# A nanobody against the YDG domain of ORTHRUS 2

The starting design was a 124-residue nanobody set against the strands and neighbouring loops of the YDG domain of ORTHRUS 2, an E3 ubiquitin-protein ligase from Arabidopsis thaliana. All structures and outcomes here were computed predictions, untested by experiment.

Target sequence: VRNQGLLVGESWEDRLECRQWGAHFPHVAGIAGQSTYGAQSVALSGGYKDDEDHGEWFLYTGSGGRDLSGNKRTNKEQSFDQKFEKSNAALKLSCKLGYPVRVVRSHKEKRSAYAPEEGVRYDGVYRIEKCWRKVGVQGSFKVCRYLFVR

Starting binder: QVQLVESGGGLVQAGGSLRLSCAASGFTVSDDFMGWYRQAPGKQRELVAAISSKGIAFYGDSVKGRFTISRGNAKNTVYLQMNSLSVEDTAVYYCARINFDSDGDDLNDLVDYWGQGTQVTVSS

The predicted pose of the binder on its target:
Amino acid sequence: VRNQGLLVGESWEDRLECRQWGAHFPHVAGIAGQSTYGAQSVALSGGYKDDEDHGEWFLYTGSGGRDLSGNKRTNKEQSFDQKFEKSNAALKLSCKLGYPVRVVRSHKEKRSAYAPEEGVRYDGVYRIEKCWRKVGVQGSFKVCRYLFVR
Amino acid sequence: QVQLVESGGGLVQAGGSLRLSCAASGFTVSDDFMGWYRQAPGKQRELVAAISSKGIAFYGDSVKGRFTISRGNAKNTVYLQMNSLSVEDTAVYYCARINFDSDGDDLNDLVDYWGQGTQVTVSS
Repeated sequence: VRNQGLLVGESWEDRLECRQWGAHFPHVAGIAGQSTYGAQSVALSGGYKDDEDHGEWFLYTGSGGRDLSGNKRTNKEQSFDQKFEKSNAALKLSCKLGYPVRVVRSHKEKRSAYAPEEGVRYDGVYRIEKCWRKVGVQGSFKVCRYLFVR
Repeated sequence: QVQLVESGGGLVQAGGSLRLSCAASGFTVSDDFMGWYRQAPGKQRELVAAISSKGIAFYGDSVKGRFTISRGNAKNTVYLQMNSLSVEDTAVYYCARINFDSDGDDLNDLVDYWGQGTQVTVSS
């Protein structure tokens, strides 16, 4: 793993360059990890309205629950519940075991005052202090939520 | 029966300090996430500080560096030390137990028990 030389505050133009430096492996996905070993990193990049970024802590929304089938446009609306499976299970395991998780912030997270003005920035290690499922901001379907604290 | 009773509010000059206390009964404060919230006139109730069952504290943006949440497990009490107070800190302050099994979208909606509130007024 190439993350041994990473400095907090290092920036890259996008997640592909960030992946090359080992901060966050998935080019597209916001969560890097496996359900058997836990999550290693997450990216805050504006994918879910439910996310709340307060800098040294944030509320993160898991993946899934959106119907992207057929010719539908990019669907930002929840169509079914998220569950603690796959990447969401990896985050849950890291929460349970207290594992450190690397956090990157992307300029694409427009609702965060802590996002970089451009590119992607590595913002250090957080831990997941609690995970749960709750009805999301859209009111009909549950999302997986994670409280990250530095 | 769960009860949360706040004390320590009052009138203080800007730049001053106050320490709020929240005595809890009906549960053990170290088993739960506990929080302090505030509501200024005409504004929504907002999280000020919270402490996890493991003792990890986190803070609202406007109070970070000035306020400290802590707990006294022997007295089953949660504290909020408020330093460098300004007029913008004037509000009713509420002690809360945060229950992640509650239905809700944010930490305000996850509160299952509120205290009665204690008024903090910061004069210029």

Numbering runs sequentially along each chain, without an antibody scheme. In the binder's CDR1, Phe33 lay against target Glu129 and Lys130. In CDR2, Ile56 and Phe58 together covered target Trp57, Glu129, Leu147 and Val149. In CDR3, Phe100 rested on target Lys130 and Trp132, and Leu107 on target Trp57. Each variant was built from and compared with the best design so far, called the parent sequence.

## CDR2 and the middle of CDR3

With isoleucine 56 changed to arginine and phenylalanine 58 to leucine, predicted affinity was about maintained. Binder Arg56 formed a salt bridge with target Glu129 but approached the like charge of target Arg127, which may have cancelled the benefit. Binder Leu58 kept target Trp57 and Leu147 while losing Val149. Neither replacement was retained.

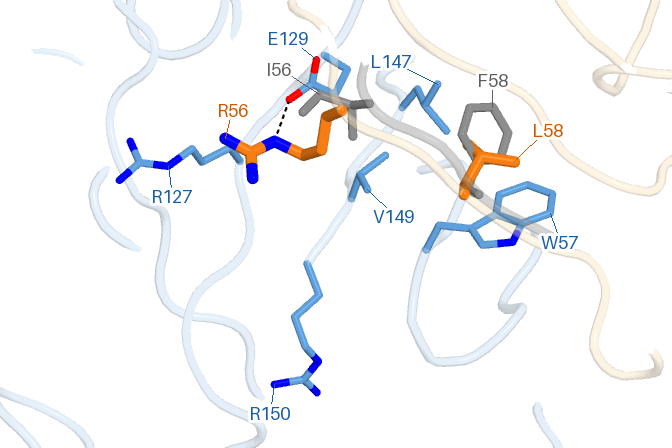
Isoleucine 56 to arginine and phenylalanine 58 to leucine, with old side chains gray, new ones orange, and target residues including Trp57, Arg127 and Glu129 blue. Dashes in these pictures mark polar contacts in a single prediction; a bond that most other predictions lack is treated as absent in the text.

Replacing phenylalanine 58 with tyrosine and aspartate 106 with tryptophan was a large loss for predicted binding. The binder could not be placed reliably, and the pair was dropped. A hydroxyl may have suited the hydrophobic patch under binder Phe58 poorly, or tryptophan may have been too bulky where binder Asp106 had only grazed target Glu52 and Lys134.

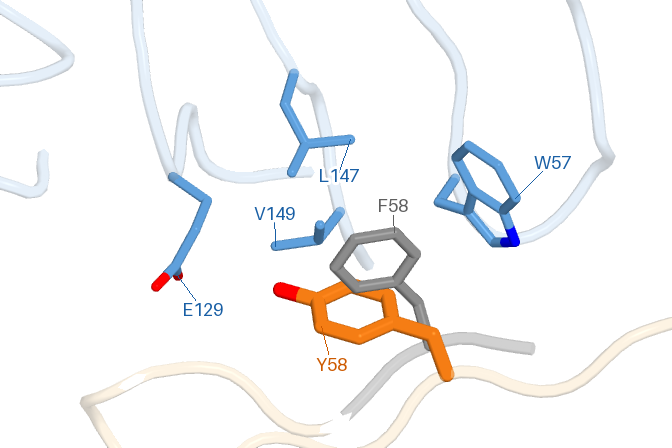
Phenylalanine 58 to tyrosine, with target Trp57, Glu129, Leu147 and Val149.

The outcome of glycine 104 to valine with aspartate 106 to lysine was a large loss in modelled engagement. Both original residues had only brushed the target, so their contacts did not explain why no dependable pose emerged. The loop may have needed glycine's backbone freedom. The parent sequence stood.

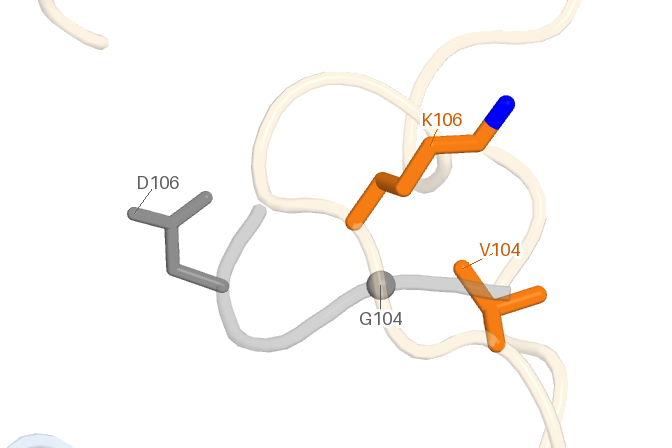
Glycine 104 to valine and aspartate 106 to lysine, with the two binders superimposed.

As modelled, alanine 57 to proline probably left recognition of the target intact. Either residue only skimmed target Val149, and contacts elsewhere were both gained and lost. Proline's rigid backbone seemed tolerated, but it was not carried forward.

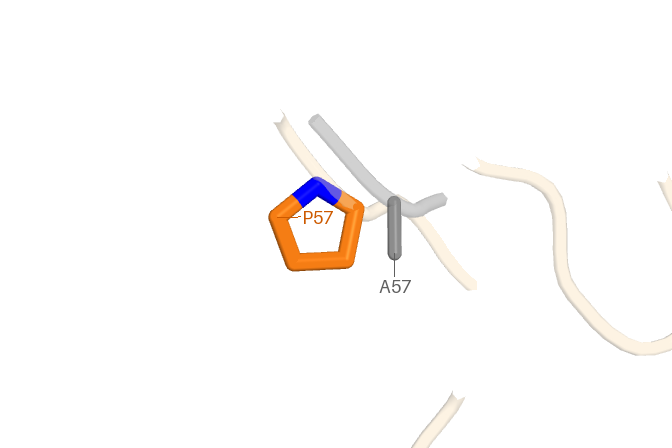
Alanine 57 to proline in the binder.

When aspartate 31 to threonine and phenylalanine 58 to leucine were introduced, the predicted verdict for binding was improvement. Binder Leu58 covered target Trp57, Leu147 and Val149 as the ring had, while position 31 in CDR1 made no steady contact before or after. Binder Phe33 gained target Leu147, and framework Asp61 and Lys64 added contacts with target Tyr114. The binder may have seated better, though neither replacement could be credited alone. This became the parent sequence.

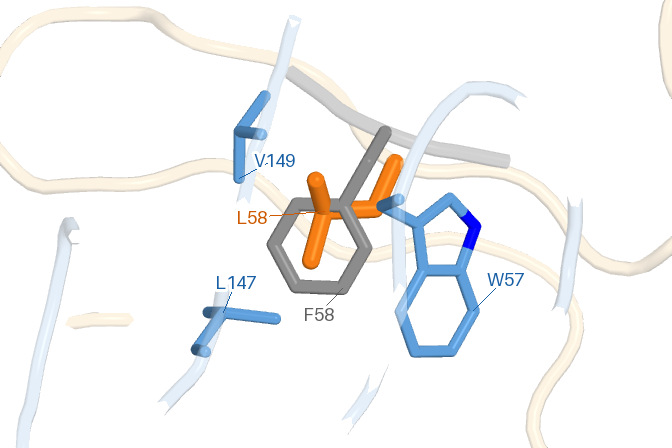
Phenylalanine 58 to leucine, with target Trp57, Leu147 and Val149.

## The strands bearing target Trp57, Glu129 and Trp132

The variant combining lysine 54 to histidine with phenylalanine 100 to tryptophan was predicted to lose affinity. Binder His54 hydrogen-bonded to target Glu129, but the pose changed, and binder Trp100 lay against target Cys95, Glu129 and Lys130 without the old Trp132 contact. The larger ring perhaps did not fit the original site. The pair was discarded.

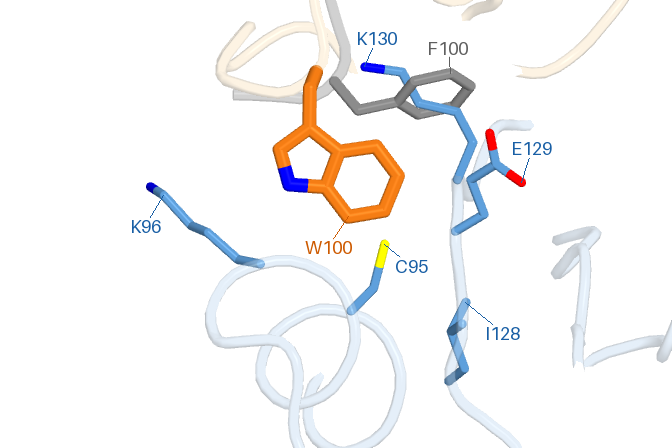
Phenylalanine 100 to tryptophan, superimposed, with target Cys95, Glu129 and Lys130.

Computed affinity decreased slightly after aspartate 103 to tyrosine and glycine 104 to glutamine. Binder position 103 exchanged a salt bridge with target Lys142 for packing against target Lys92 and Lys96, while binder Gln104 made only glancing contacts. The pose shifted and binder Asp61 lost target Tyr114, so the new contacts apparently fell short of repaying the old. The parent sequence was kept.

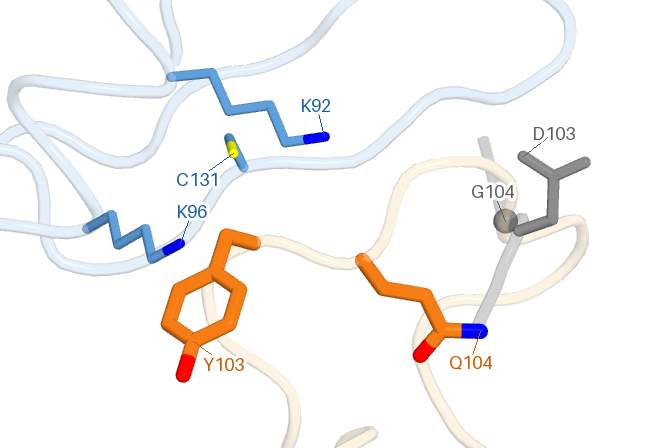
Aspartate 103 to tyrosine and glycine 104 to glutamine, superimposed, with target Lys92, Lys96 and Cys131.

Leucine 58 to valine with leucine 107 to glutamine was a severe loss for predicted binding. Both leucines had lain against target Trp57, and the variant found no trustworthy placement. Shortening one and making the other polar plausibly removed hydrophobic cover from that ring, though their shares were unknown. Both leucines stayed.

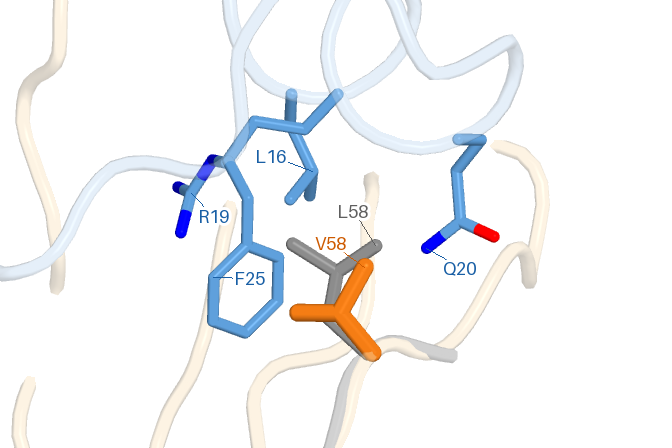
Leucine 58 to valine, superimposed, with target Leu16, Arg19, Gln20 and Phe25.

For isoleucine 56 to arginine with phenylalanine 100 to leucine, the computed outcome was a large loss of engagement. The original residues had covered target Glu129, Val149, Lys130 and Trp132, and the new arrangement was too uncertain to interpret. Binder Arg56 had been tolerated earlier, which cast suspicion on position 100. Neither replacement was kept.

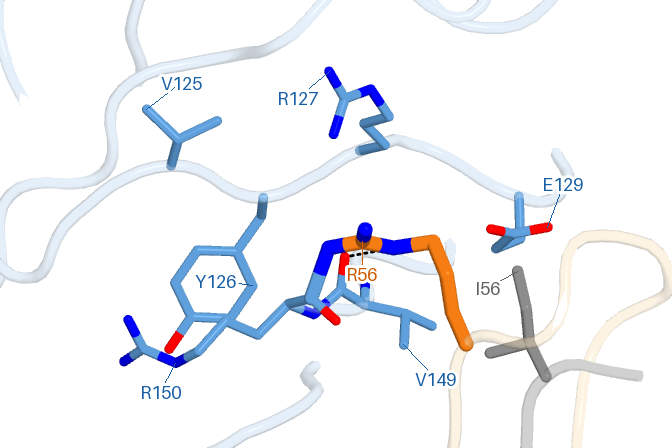
Isoleucine 56 to arginine, with target Arg127, Glu129, Val149 and Arg150.

According to the prediction, phenylalanine 33 to glutamine with phenylalanine 100 to leucine probably impaired recognition severely. Both rings had touched target Lys130, whose long hydrocarbon stem can pack well against aromatic faces. Without them the binder had no convincing position, and the variant was set aside.

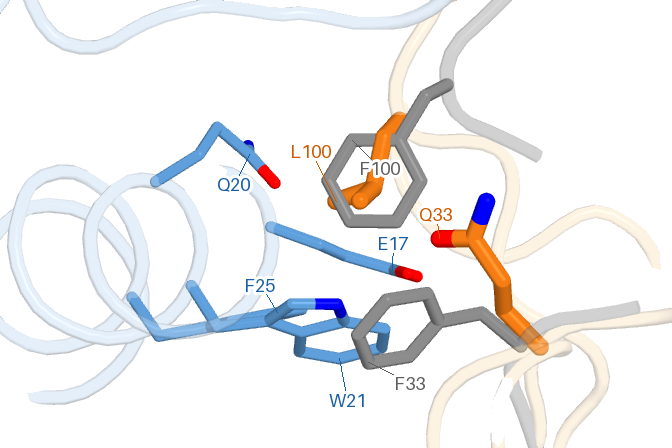
Phenylalanine 33 to glutamine and phenylalanine 100 to leucine, superimposed, with target Glu17, Gln20, Trp21 and Phe25.

Once lysine 54 to arginine and aspartate 106 to serine were introduced, predicted binding improved. Binder Arg54 made a salt bridge with target Glu129, which the lysine had scarcely reached. Binder Ser106 removed a negative charge close to target Glu52, and the backbone of binder Gly104 gained a hydrogen bond to target Lys134. Added attraction, relieved repulsion or both could have been responsible. The pair entered the parent sequence.

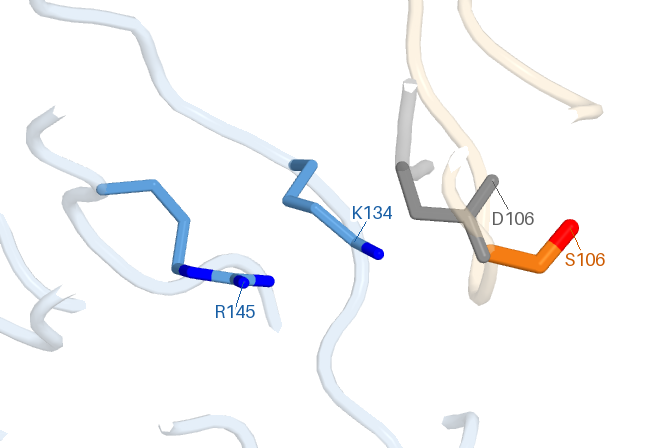
Aspartate 106 to serine, with target Lys134 and Arg145.

The variant carrying only phenylalanine 100 to leucine was predicted to suffer a large loss of affinity. It could not be positioned with confidence, suggesting that leucine was no substitute for a flat ring against target Lys130 and Trp132. This replacement could have sufficed to sink both earlier pairs containing it. Binder Phe100 stayed.

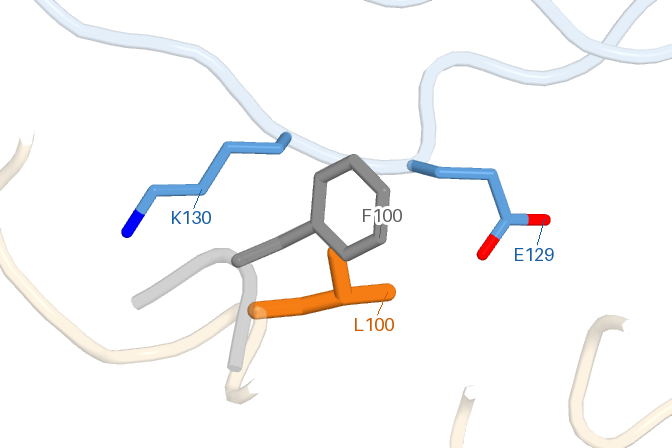
Phenylalanine 100 to leucine, superimposed, with target Glu129 and Lys130.

## CDR3 near target Asp50, and CDR1 near target Lys130

Predicted affinity was roughly maintained after aspartate 105 to tryptophan. The aspartate had made a backbone hydrogen bond to target Lys134, whereas the tryptophan made one to target Arg145 and lay against target Asp50 and Lys134. Binder Asp103 also gained a salt bridge to target Lys134. The contacts did not explain the lack of benefit, and the parent sequence remained.

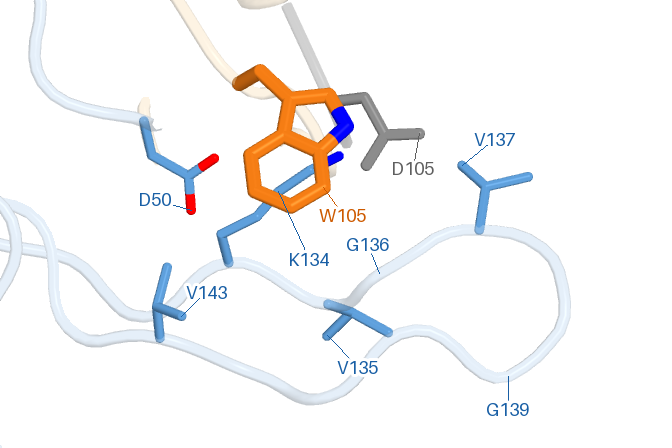
Aspartate 105 to tryptophan, with target residues including Asp50, Lys134 and Val143.

Aspartate 105 to methionine was a gain for modelled binding. Like tryptophan, methionine touched target Asp50 and Lys134 and made a backbone hydrogen bond to target Arg145, but it also packed against target Val143 and Arg145. Binder Asp103 again paired with target Lys134, and binder Gly104 moved its backbone hydrogen bond to target Trp132. A flexible, uncharged chain probably followed this surface better than a rigid ring. This became the parent sequence.

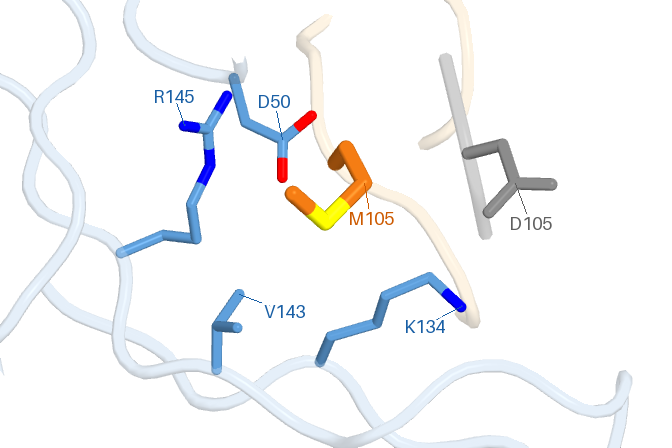
Aspartate 105 to methionine, superimposed, with target Asp50, Lys134, Val143 and Arg145.

The outcome of phenylalanine 33 to leucine was a loss in predicted engagement. Leucine kept target Lys130 but no longer reached target Glu129 or Leu147, and a new salt bridge from binder Asp32 to target Lys130 apparently did not compensate. The ring's breadth seemed to matter, and it was retained.

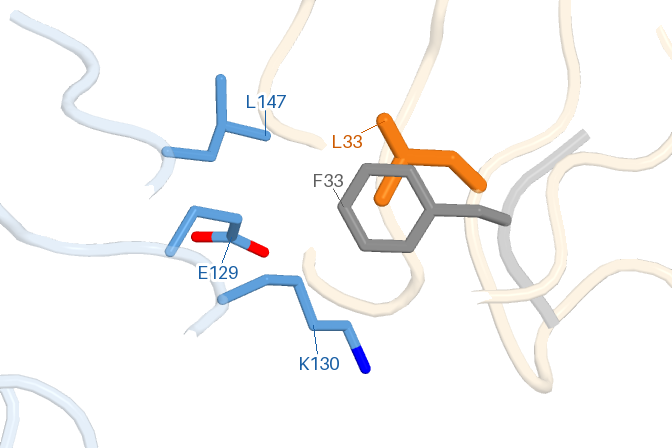
Phenylalanine 33 to leucine, with target Glu129, Lys130 and Leu147.

As computed, serine 102 to methionine with serine 106 to tyrosine probably impaired recognition. Binder position 102 had no steady contact either way. Binder Tyr106 hydrogen-bonded to target Asp50 and packed against it, Glu52 and Leu59, but binder Phe33 lost target Glu129 and binder Asp103 lost its salt bridge. The local gains may have disturbed the wider fit, and the pair was not adopted.

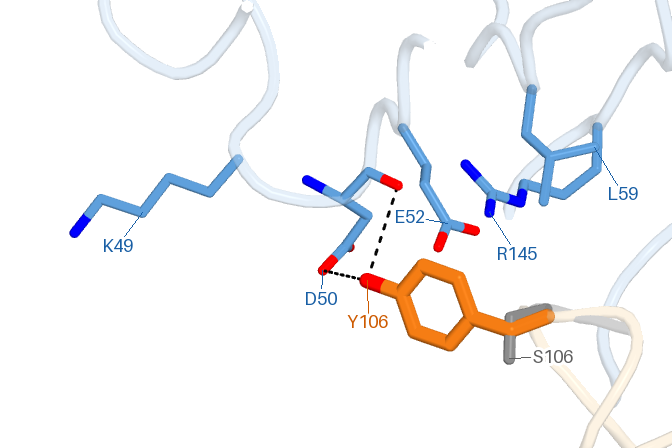
Serine 106 to tyrosine, with target Asp50, Glu52, Leu59 and Arg145.

## The whole interface

The best design carried aspartate 31 to threonine, lysine 54 to arginine, phenylalanine 58 to leucine, aspartate 105 to methionine and aspartate 106 to serine. It was predicted to be far better than the starting design, with moderate confidence in its interface.

Final binder: QVQLVESGGGLVQAGGSLRLSCAASGFTVSTDFMGWYRQAPGKQRELVAAISSRGIALYGDSVKGRFTISRGNAKNTVYLQMNSLSVEDTAVYYCARINFDSDGMSLNDLVDYWGQGTQVTVSS

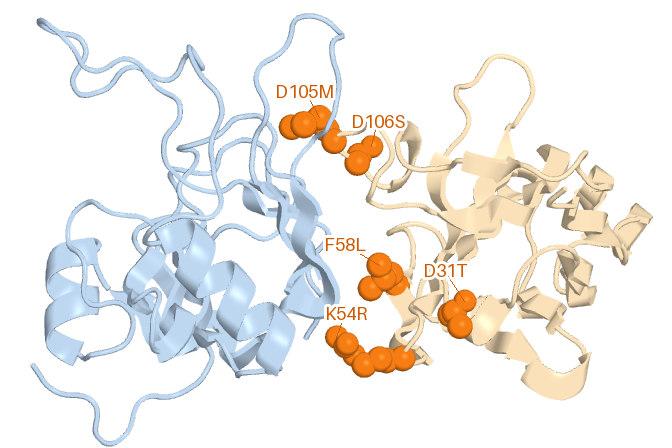
The final complex, with the target pale blue, the binder pale orange and side chains that differ from the start as orange spheres.

The predictions favored a hydrophobic centre, with binder Leu47, Ile56, Leu58 and Leu107 covering target Trp57, Leu147 and Val149 between them, and phenylalanines at binder positions 33 and 100 against target Lys130. Single replacements supported both rings, as well as a flexible methionine at binder position 105. With evidence only from a pair, the predictions also favored binder Arg54 facing target Glu129 and a small, neutral residue at binder position 106 near target Glu52.

They disfavored leucine in place of either ring, especially binder Phe100. Combinations that enlarged that ring, replaced binder Gly104, put a large residue at binder position 106 or reduced the hydrophobic cover of target Trp57 also fared worse. Extra contacts alone did not ensure better predicted binding, and the variants that improved kept the central packing in place.